The target was the U2A'/phosphoprotein 32 family A C-terminal domain-containing protein of Mytilus galloprovincialis, possibly a single domain of it.

Target sequence: MPSKTHTTRAKRGSASFCYQDLSDAYQRKHFQNILGRLRNVEQLYLVDNGMQYLHSYSFPKCEVLNINNNYIASFKYLPSIPRVKLLTMEDNDVDNFKGLGNLKSLEDLYLRGNPITFLINYRQRVFQILPQLKRLDGIPRLQSDLEFDPEYGDMDESMNDSSCVIL

Starting minibinder: MRRRRLRSPIVAITNDGSRAYLVSLDGTVTEISFDEALERIEESEGRHVVMLNRSPPLAKAYLDEDGNVIFVTADGEELSVEIDPR

This is the structural model for those sequences.
């Protein structure tokens, strides 16, 4: 079947700010100024812009955010996206789960190419933190995602990010 | 058919702030002031906003078979922009 089972509904607004060379300070400041004005956007694409920090921005109506191919190292550096349903941030530098729990509306998450995917119990941890999440990395919740491997320890209550156990 | 009509109006801006365009559904390109572009960007309703890496004069736009927006410059060069890249 095609990748969509329903018609793509026209969104009220979208922005595609991708592949921008922001090494020049004027262009970077201009880009940042415009980015801060996108408060009504419902779909935002910021692919491959060399970005590290977006936590100063707010996209209160954004339901789709694509920030693939950047240098974001933590979910704490994401913008305010209280309505986000689809977050793609593949090929970034995220290596822990801190801040993930803030994405309470999230239904689909893509994290391939991030160090976090190599952590023990990666899928189980994500679904525990986001019980409403429907798909991770294009794969719906599996029965195995409900079970932690006891040989590699329990995830502690603090969502400790310090361990990576090789099998 | 290689070329398709746009599905929504487009506001195109350059990353250096030098040019802005309104693109109609029929692919007609009108250069607008950057202040007018910002107003339409803040409205956001029913349109796509795209940022261009280059600032050439644009003549028209269309959709290709893959849903990319193709901007045709005054010199006939084509610039491809993915609206919703993966």
């Amino acid at each position: 079947m095609p990748s969509k089972t329903h018609t793509t509904r026209a969104k009220r607004g979208s922005a595609s700010f991708c592949y921008q060379d922001l090494s020049d300070a004027y262009q970077r400041k201009h880009f940042q100024n415009i980015l801060g004005r996108l408060r009504n956007v419902e779909q935002l694409y910021l692919v491959d812009n060399g970005m590290q920090y977006l936590h100063s921005y707010s996209f209160p109506k954004c339901e789709v955010l694509n920030i693939n191919n950047n240098y974001i190292a933590s979910f704490k550096y994401l913008p305010s996206i209280p309505r986000v349903k689809l977050l793609t941030m593949e090929d970034n530098d995220v290596d822990n789960f801190k801040g993930l729990g803030n994405l309470k509306s999230l239904e689909d998450l893509y994290l391939r190419g991030n160090p976090i995917t190599f952590l023990i119990n990666y899928r189980q941890r994500v679904f525990q933190i986001l019980p409403q999440l429907k798909r991770l990395d294009g794969i719906p919740r599996l029965q195995s995602d409900l079970e932690f491997d006891p040989e590699y320890g329990d995830m502690d209550e603090s969502m400790n990010d310090s361990s990576c156990v090789i099998l | 058919m290689r070329r398709r009509r746009l599905r929504s109006p487009i506001v195109a801006i350059t990353n250096d702030g030098s040019r802005a365009y309104l693109v109609s559904l029929d692919g007609t390109v009108t250069e607008i002031s950057f202040d007018e572009a910002l107003e339409r960007i803040e409205e956001s309703e029913g349109r796509h906003v795209v940022m261009l890496n280059r600032s050439p004069p644009l003549a028209k736009a269309y959709l290709d078979e893959d849903g990319n927006v193709i901007f045709v410059t005054a010199d006939g060069e084509e610039l491809s922009v993915e609206i919703d890249p993966r």

All structures and changes in binding described here were computed, and none was checked by experiment.

## Round 1: I83V

The substitution I83V left predicted binding about the same. This binder loop residue made a backbone hydrogen bond to target S16, and valine, one carbon shorter and still nonpolar, kept it. Elsewhere, binder G17 lost its backbone hydrogen bond to target H30 at no evident cost. The starting design remained the template.

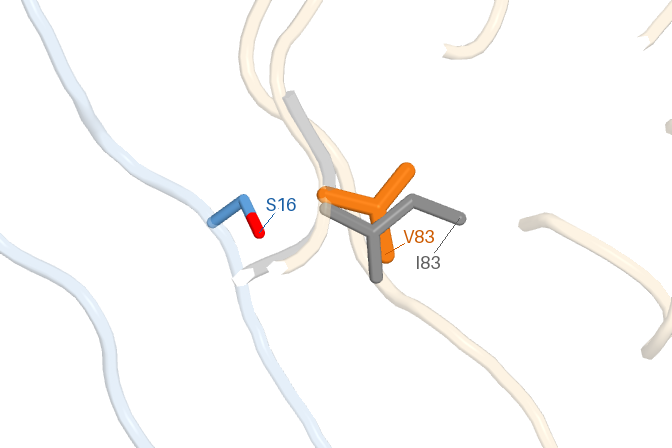
I83V beside target S16, with the old side chain in gray, the new one in orange and the target in blue. In every panel, a dashed line is a polar contact in that particular model; the description keeps to bonds found in a majority of the models.

## Round 2: E43D

With E43D the design ranked better, and it became the template. Both glutamate and the shorter aspartate only grazed target N40 from this binder loop. The new contacts lay elsewhere: binder N15 formed a hydrogen bond to target Q27, and binder N53 formed one to the backbone of target D21. The benefit may therefore have come indirectly, through a small adjustment in how the binder sat.

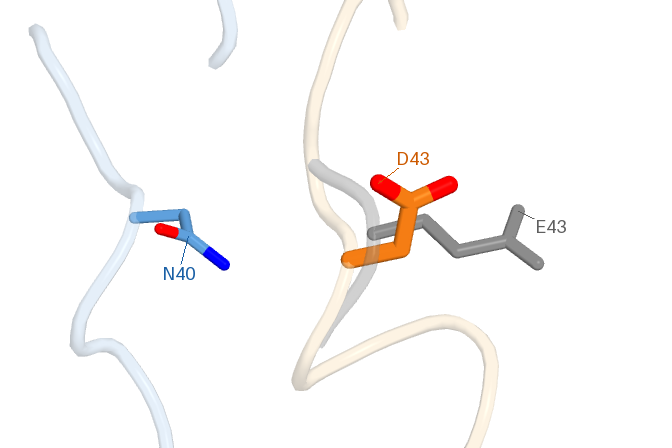
E43D and target N40.

## Round 3: L52G

L52G was predicted to weaken binding greatly and was discarded. Leucine, in the binder's fourth strand, had only brushed target Q20, yet with glycine the binder could not be placed reliably on the target. Glycine removes the side chain and loosens the backbone, so leucine probably mattered more for supporting the strand than for touching the target.

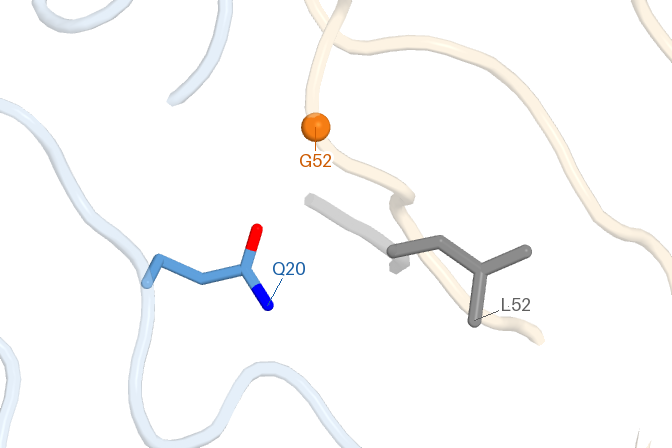
L52G near target Q20, with the variant overlaid on the earlier design's pose.

## Round 4: M51Y

By the model, M51Y made the design far less likely to bind, and the template stayed as it was. Methionine, also in the fourth strand, paired its backbone with target S16, made a backbone hydrogen bond to Q20, and nestled among F17, Q20, F31 and I34. The tyrosine variant had no dependable bound arrangement. A rigid ring with a polar tip may not have fitted the largely hydrophobic site that flexible methionine occupied.

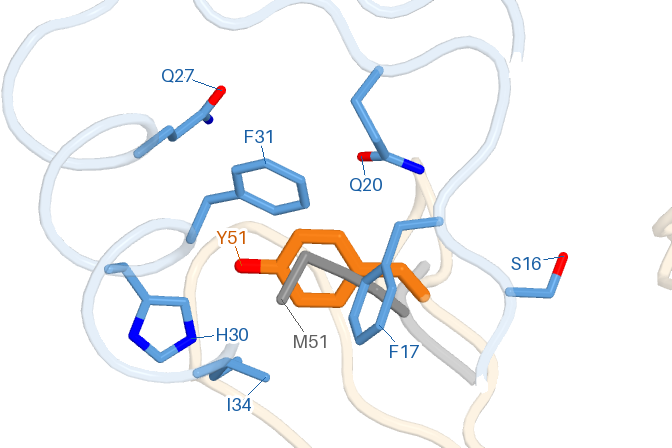
M51Y with target S16, F17, Q20, Q27, H30, F31 and I34.

## Round 5: D16L

D16L was inferior by the score and was dropped. Aspartate in this binder loop rested against target Q27, and so did leucine, but the binder as a whole adopted a different pose. Aspartate often stabilizes turns, so replacing it may have disturbed the loop between the contacting binder residues N15 and G17. The Q27 contact alone did not explain the result.

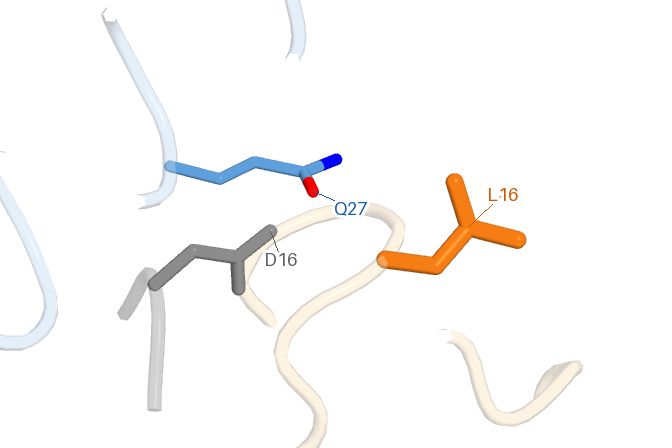
D16L and target Q27, with the old binder overlaid on the new pose.

## Round 6: D84F

D84F was predicted to strengthen binding and joined E43D in the template. Before and after the substitution, this loop residue near the binder's C-terminus lay against Y45 on a target strand. Phenylalanine offers a broad aromatic surface and carries no charge that must shed water on contact, which plausibly made it a better partner for the tyrosine ring.

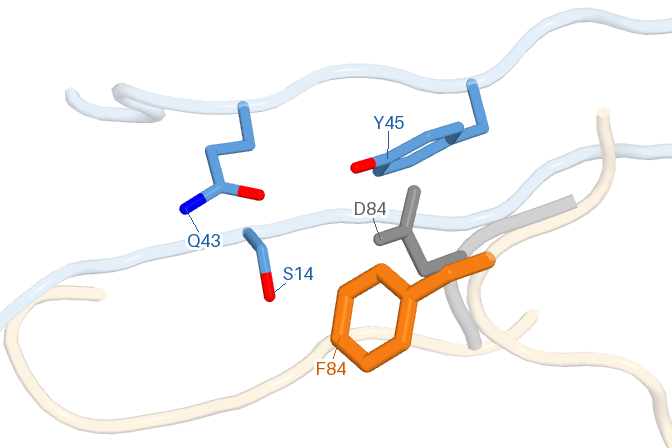
D84F with target S14, Q43 and Y45.

## Round 7: D43S

The design ranked worse with D43S, so aspartate was retained. Serine made the same marginal contact with target N40. Farther away, binder N15 lost its hydrogen bond to target Q27, and binder H48 lost both its packing against target S14 and its hydrogen bond to that residue's backbone. A new backbone hydrogen bond from binder T14 to target H30 apparently did not compensate. As in round 2, position 43 seemed to act indirectly.

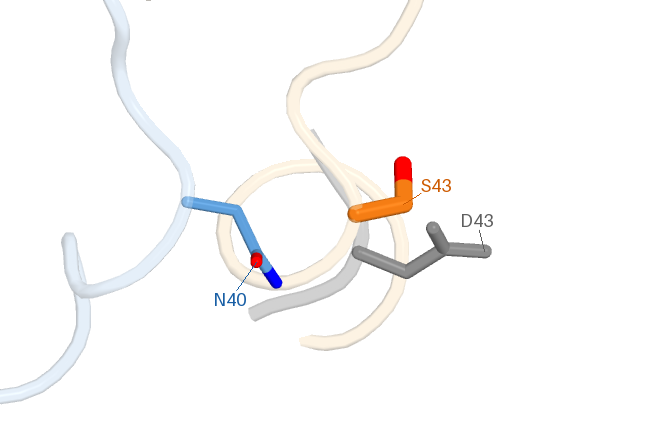
D43S and target N40.

## Round 8: L38F

Binder L38F was predicted to be very harmful and was not kept. Leucine, in the binder's first helix, sat against R37 on a target helix. Phenylalanine kept that contact and also reached target I34, so touching more of the target did not mean a better design. The ring may have crowded the space between the helices, although the contacts themselves revealed no cause.

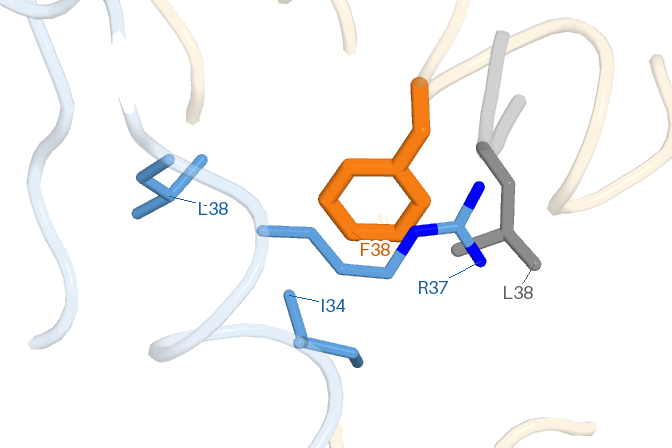
Binder L38F with target I34, R37 and L38.

## Round 9: I83N

I83N made the design less likely to bind, by the model, and isoleucine stayed. Asparagine gave up the backbone hydrogen bond to target S16 and only skimmed Y45. Binder N15 also lost its hold on target Q27, and binder G17 lost its backbone bond to target H30, while binder T14 gained one there. Given that valine had been tolerated, the likely problem was a polar side chain at a position suited to a nonpolar one.

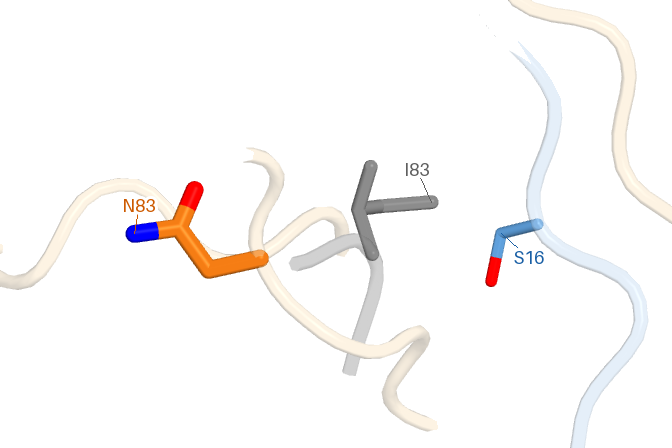
I83N and target S16.

## Round 10: L25E and R47L

Together, L25E and R47L were predicted to be harmless but brought no gain, and neither was carried forward. Binder loop position 25 had no consistent contact with the target as either residue. Position 47, in the fourth strand, paired with target S14 through the backbone, which leucine did just as arginine had. Binder S44 also gained a contact with target N40. Neither substituted side chain appeared important to the interface, though they were tested only as a pair.

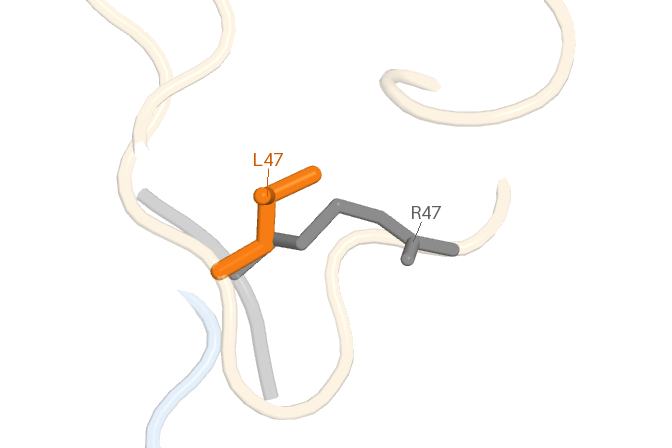
R47L, with no target residue near enough to be drawn.

## Round 11: E42M

E42M was far inferior by the score, leaving the template unchanged. Glutamate in the binder's first helix lay against target R37 and formed a salt bridge with it. Methionine lost both interactions and kept only the backbone hydrogen bond to target N40. The pose shifted, binder G17 lost its bond to target H30, and binder H48 lost its hydrogen bond and packing with target S14. The charge pair had probably helped hold the binder in position, a job a neutral side chain could not do.

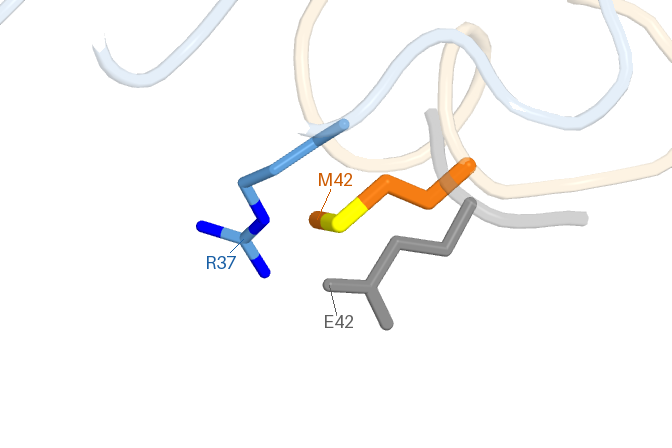
E42M and target R37.

## Round 12: R54V

R54V ranked about level with the template and was not adopted. Arginine in this binder loop made only glancing contact with target Q27, as did valine. Exchanging a long, charged side chain for a small hydrophobic one with so little effect suggested that the position was peripheral.

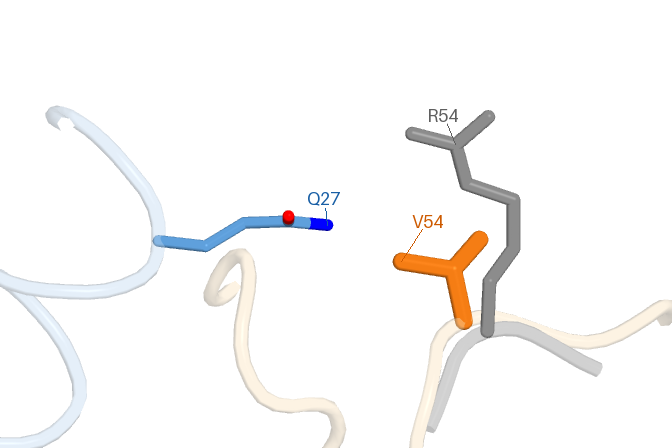
R54V and target Q27.

## Round 13: M51T

M51T was predicted to weaken binding sharply, and methionine was kept. Threonine still met target F17, kept the backbone hydrogen bond to Q20 and added another bond to that residue. However, it lost the backbone pairing with target S16 and the packing against Q20, F31 and I34, while binder N15 lost its bond to target Q27. With tyrosine also faring badly, the site seemed to need methionine's combination of reach, flexibility and nonpolar character.

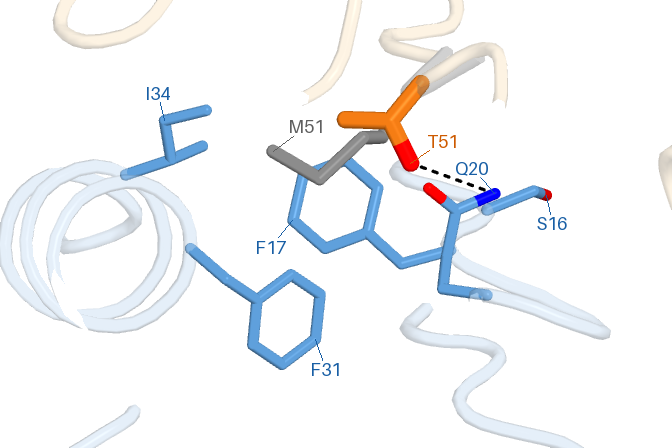
M51T with target S16, F17, Q20, F31 and I34.

## Round 14: R54Q

R54Q made no appreciable difference to predicted binding, and the template kept arginine. Glutamine, like arginine, was only just in contact with target Q27. Charged, hydrophobic and neutral polar residues had now performed alike here, consistent with a side chain that contributed little to the interface.

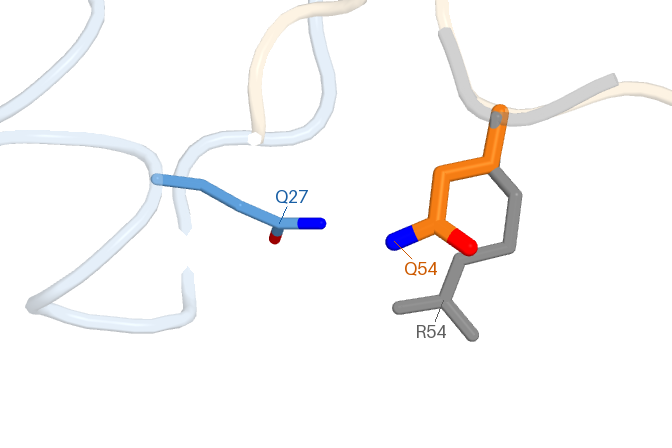
R54Q and target Q27.

## Round 15: P85W

The design ranked much worse with P85W, which was set aside. Proline, in the binder's C-terminal loop, fitted against target C18, Y45 and V47 and made a backbone hydrogen bond to N66. Tryptophan held no lasting contact with the target. Binder N15 also lost its hydrogen bonds to target Q20 and Q27, and binder H48 its bond to the target S14 backbone, although binder T14 gained one to target H30. Tryptophan was probably too large for the site, and it lacked proline's restraint on the backbone.

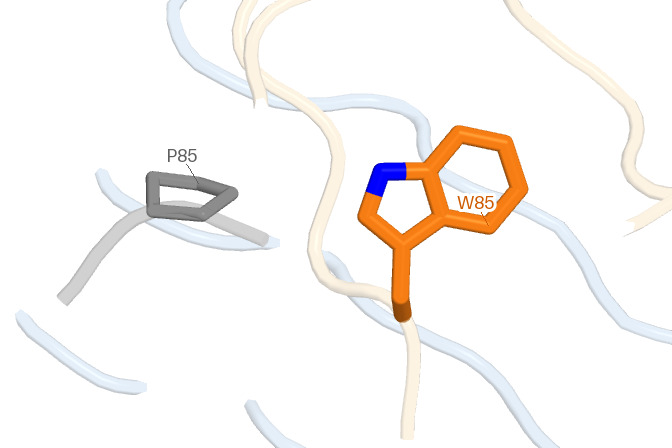
P85W, with the old binder overlaid on the new pose and no target residue near enough to be drawn.

## Round 16: V49I and I83L

V49I and I83L together were predicted to be helpful, and both entered the template. In the fourth strand, isoleucine preserved valine's backbone pairing with target S14 and S16 and its packing against A15 and F17, perhaps filling the space more fully. Leucine at 83 lost the backbone hydrogen bond to target S16 and only lightly met S16 and Y45. Binder H48 also lost its bond to the target S14 backbone. These contacts did not account for the gain, and neither substitution could be credited alone.

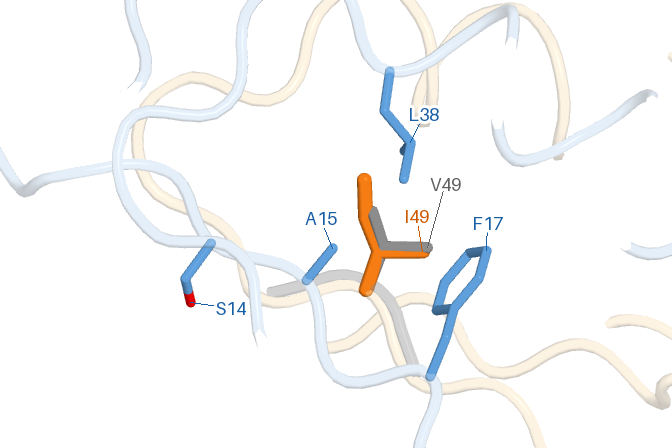
V49I with target S14, A15, F17 and L38.

## The resulting design

The best design carried E43D, V49I, I83L and D84F. It ranked far better than the starting design, and its interface was predicted with confidence.

Final sequence: MRRRRLRSPIVAITNDGSRAYLVSLDGTVTEISFDEALERIEDSEGRHIVMLNRSPPLAKAYLDEDGNVIFVTADGEELSVELFPR

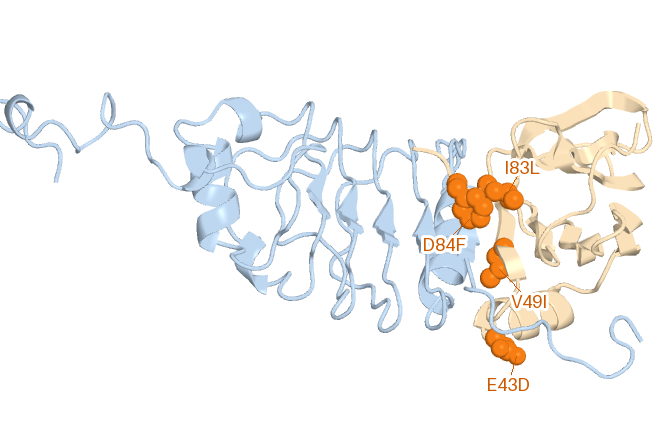
The final complex, with the target in pale blue, the binder in pale orange and the side chains that differ from the start as orange spheres.

## What the predictions favored

The modelled interface centred on a binder strand whose backbone paired with target S14 and S16 through positions 47, 49 and 51. The predictions favored a branched hydrophobic residue at 49 against target A15 and F17, and methionine at 51 reaching F17, F31 and I34. Leucine at 52 appeared to support this strand.

Along the target's helical face, they favored binder E42 opposite target R37, with leucine at binder position 38. Binder I13, F34 and I41 covered target I34, and binder N15 and N53 made hydrogen bonds around target Y19 to D21, but these positions were never varied. Aspartate was preferred at binder positions 16 and 43, apparently for indirect reasons.

At the binder's C-terminus, the predictions favored a nonpolar residue at 83, phenylalanine at 84 against target Y45, and compact proline at 85 against Y45 and V47. Position 54 tolerated varied chemistry, as did 25 and 47 in one joint test. The changes to avoid were large rings at 38, 51 or 85, a short polar residue at 51 or 83, glycine at 52, and loss of the negative charge at 42.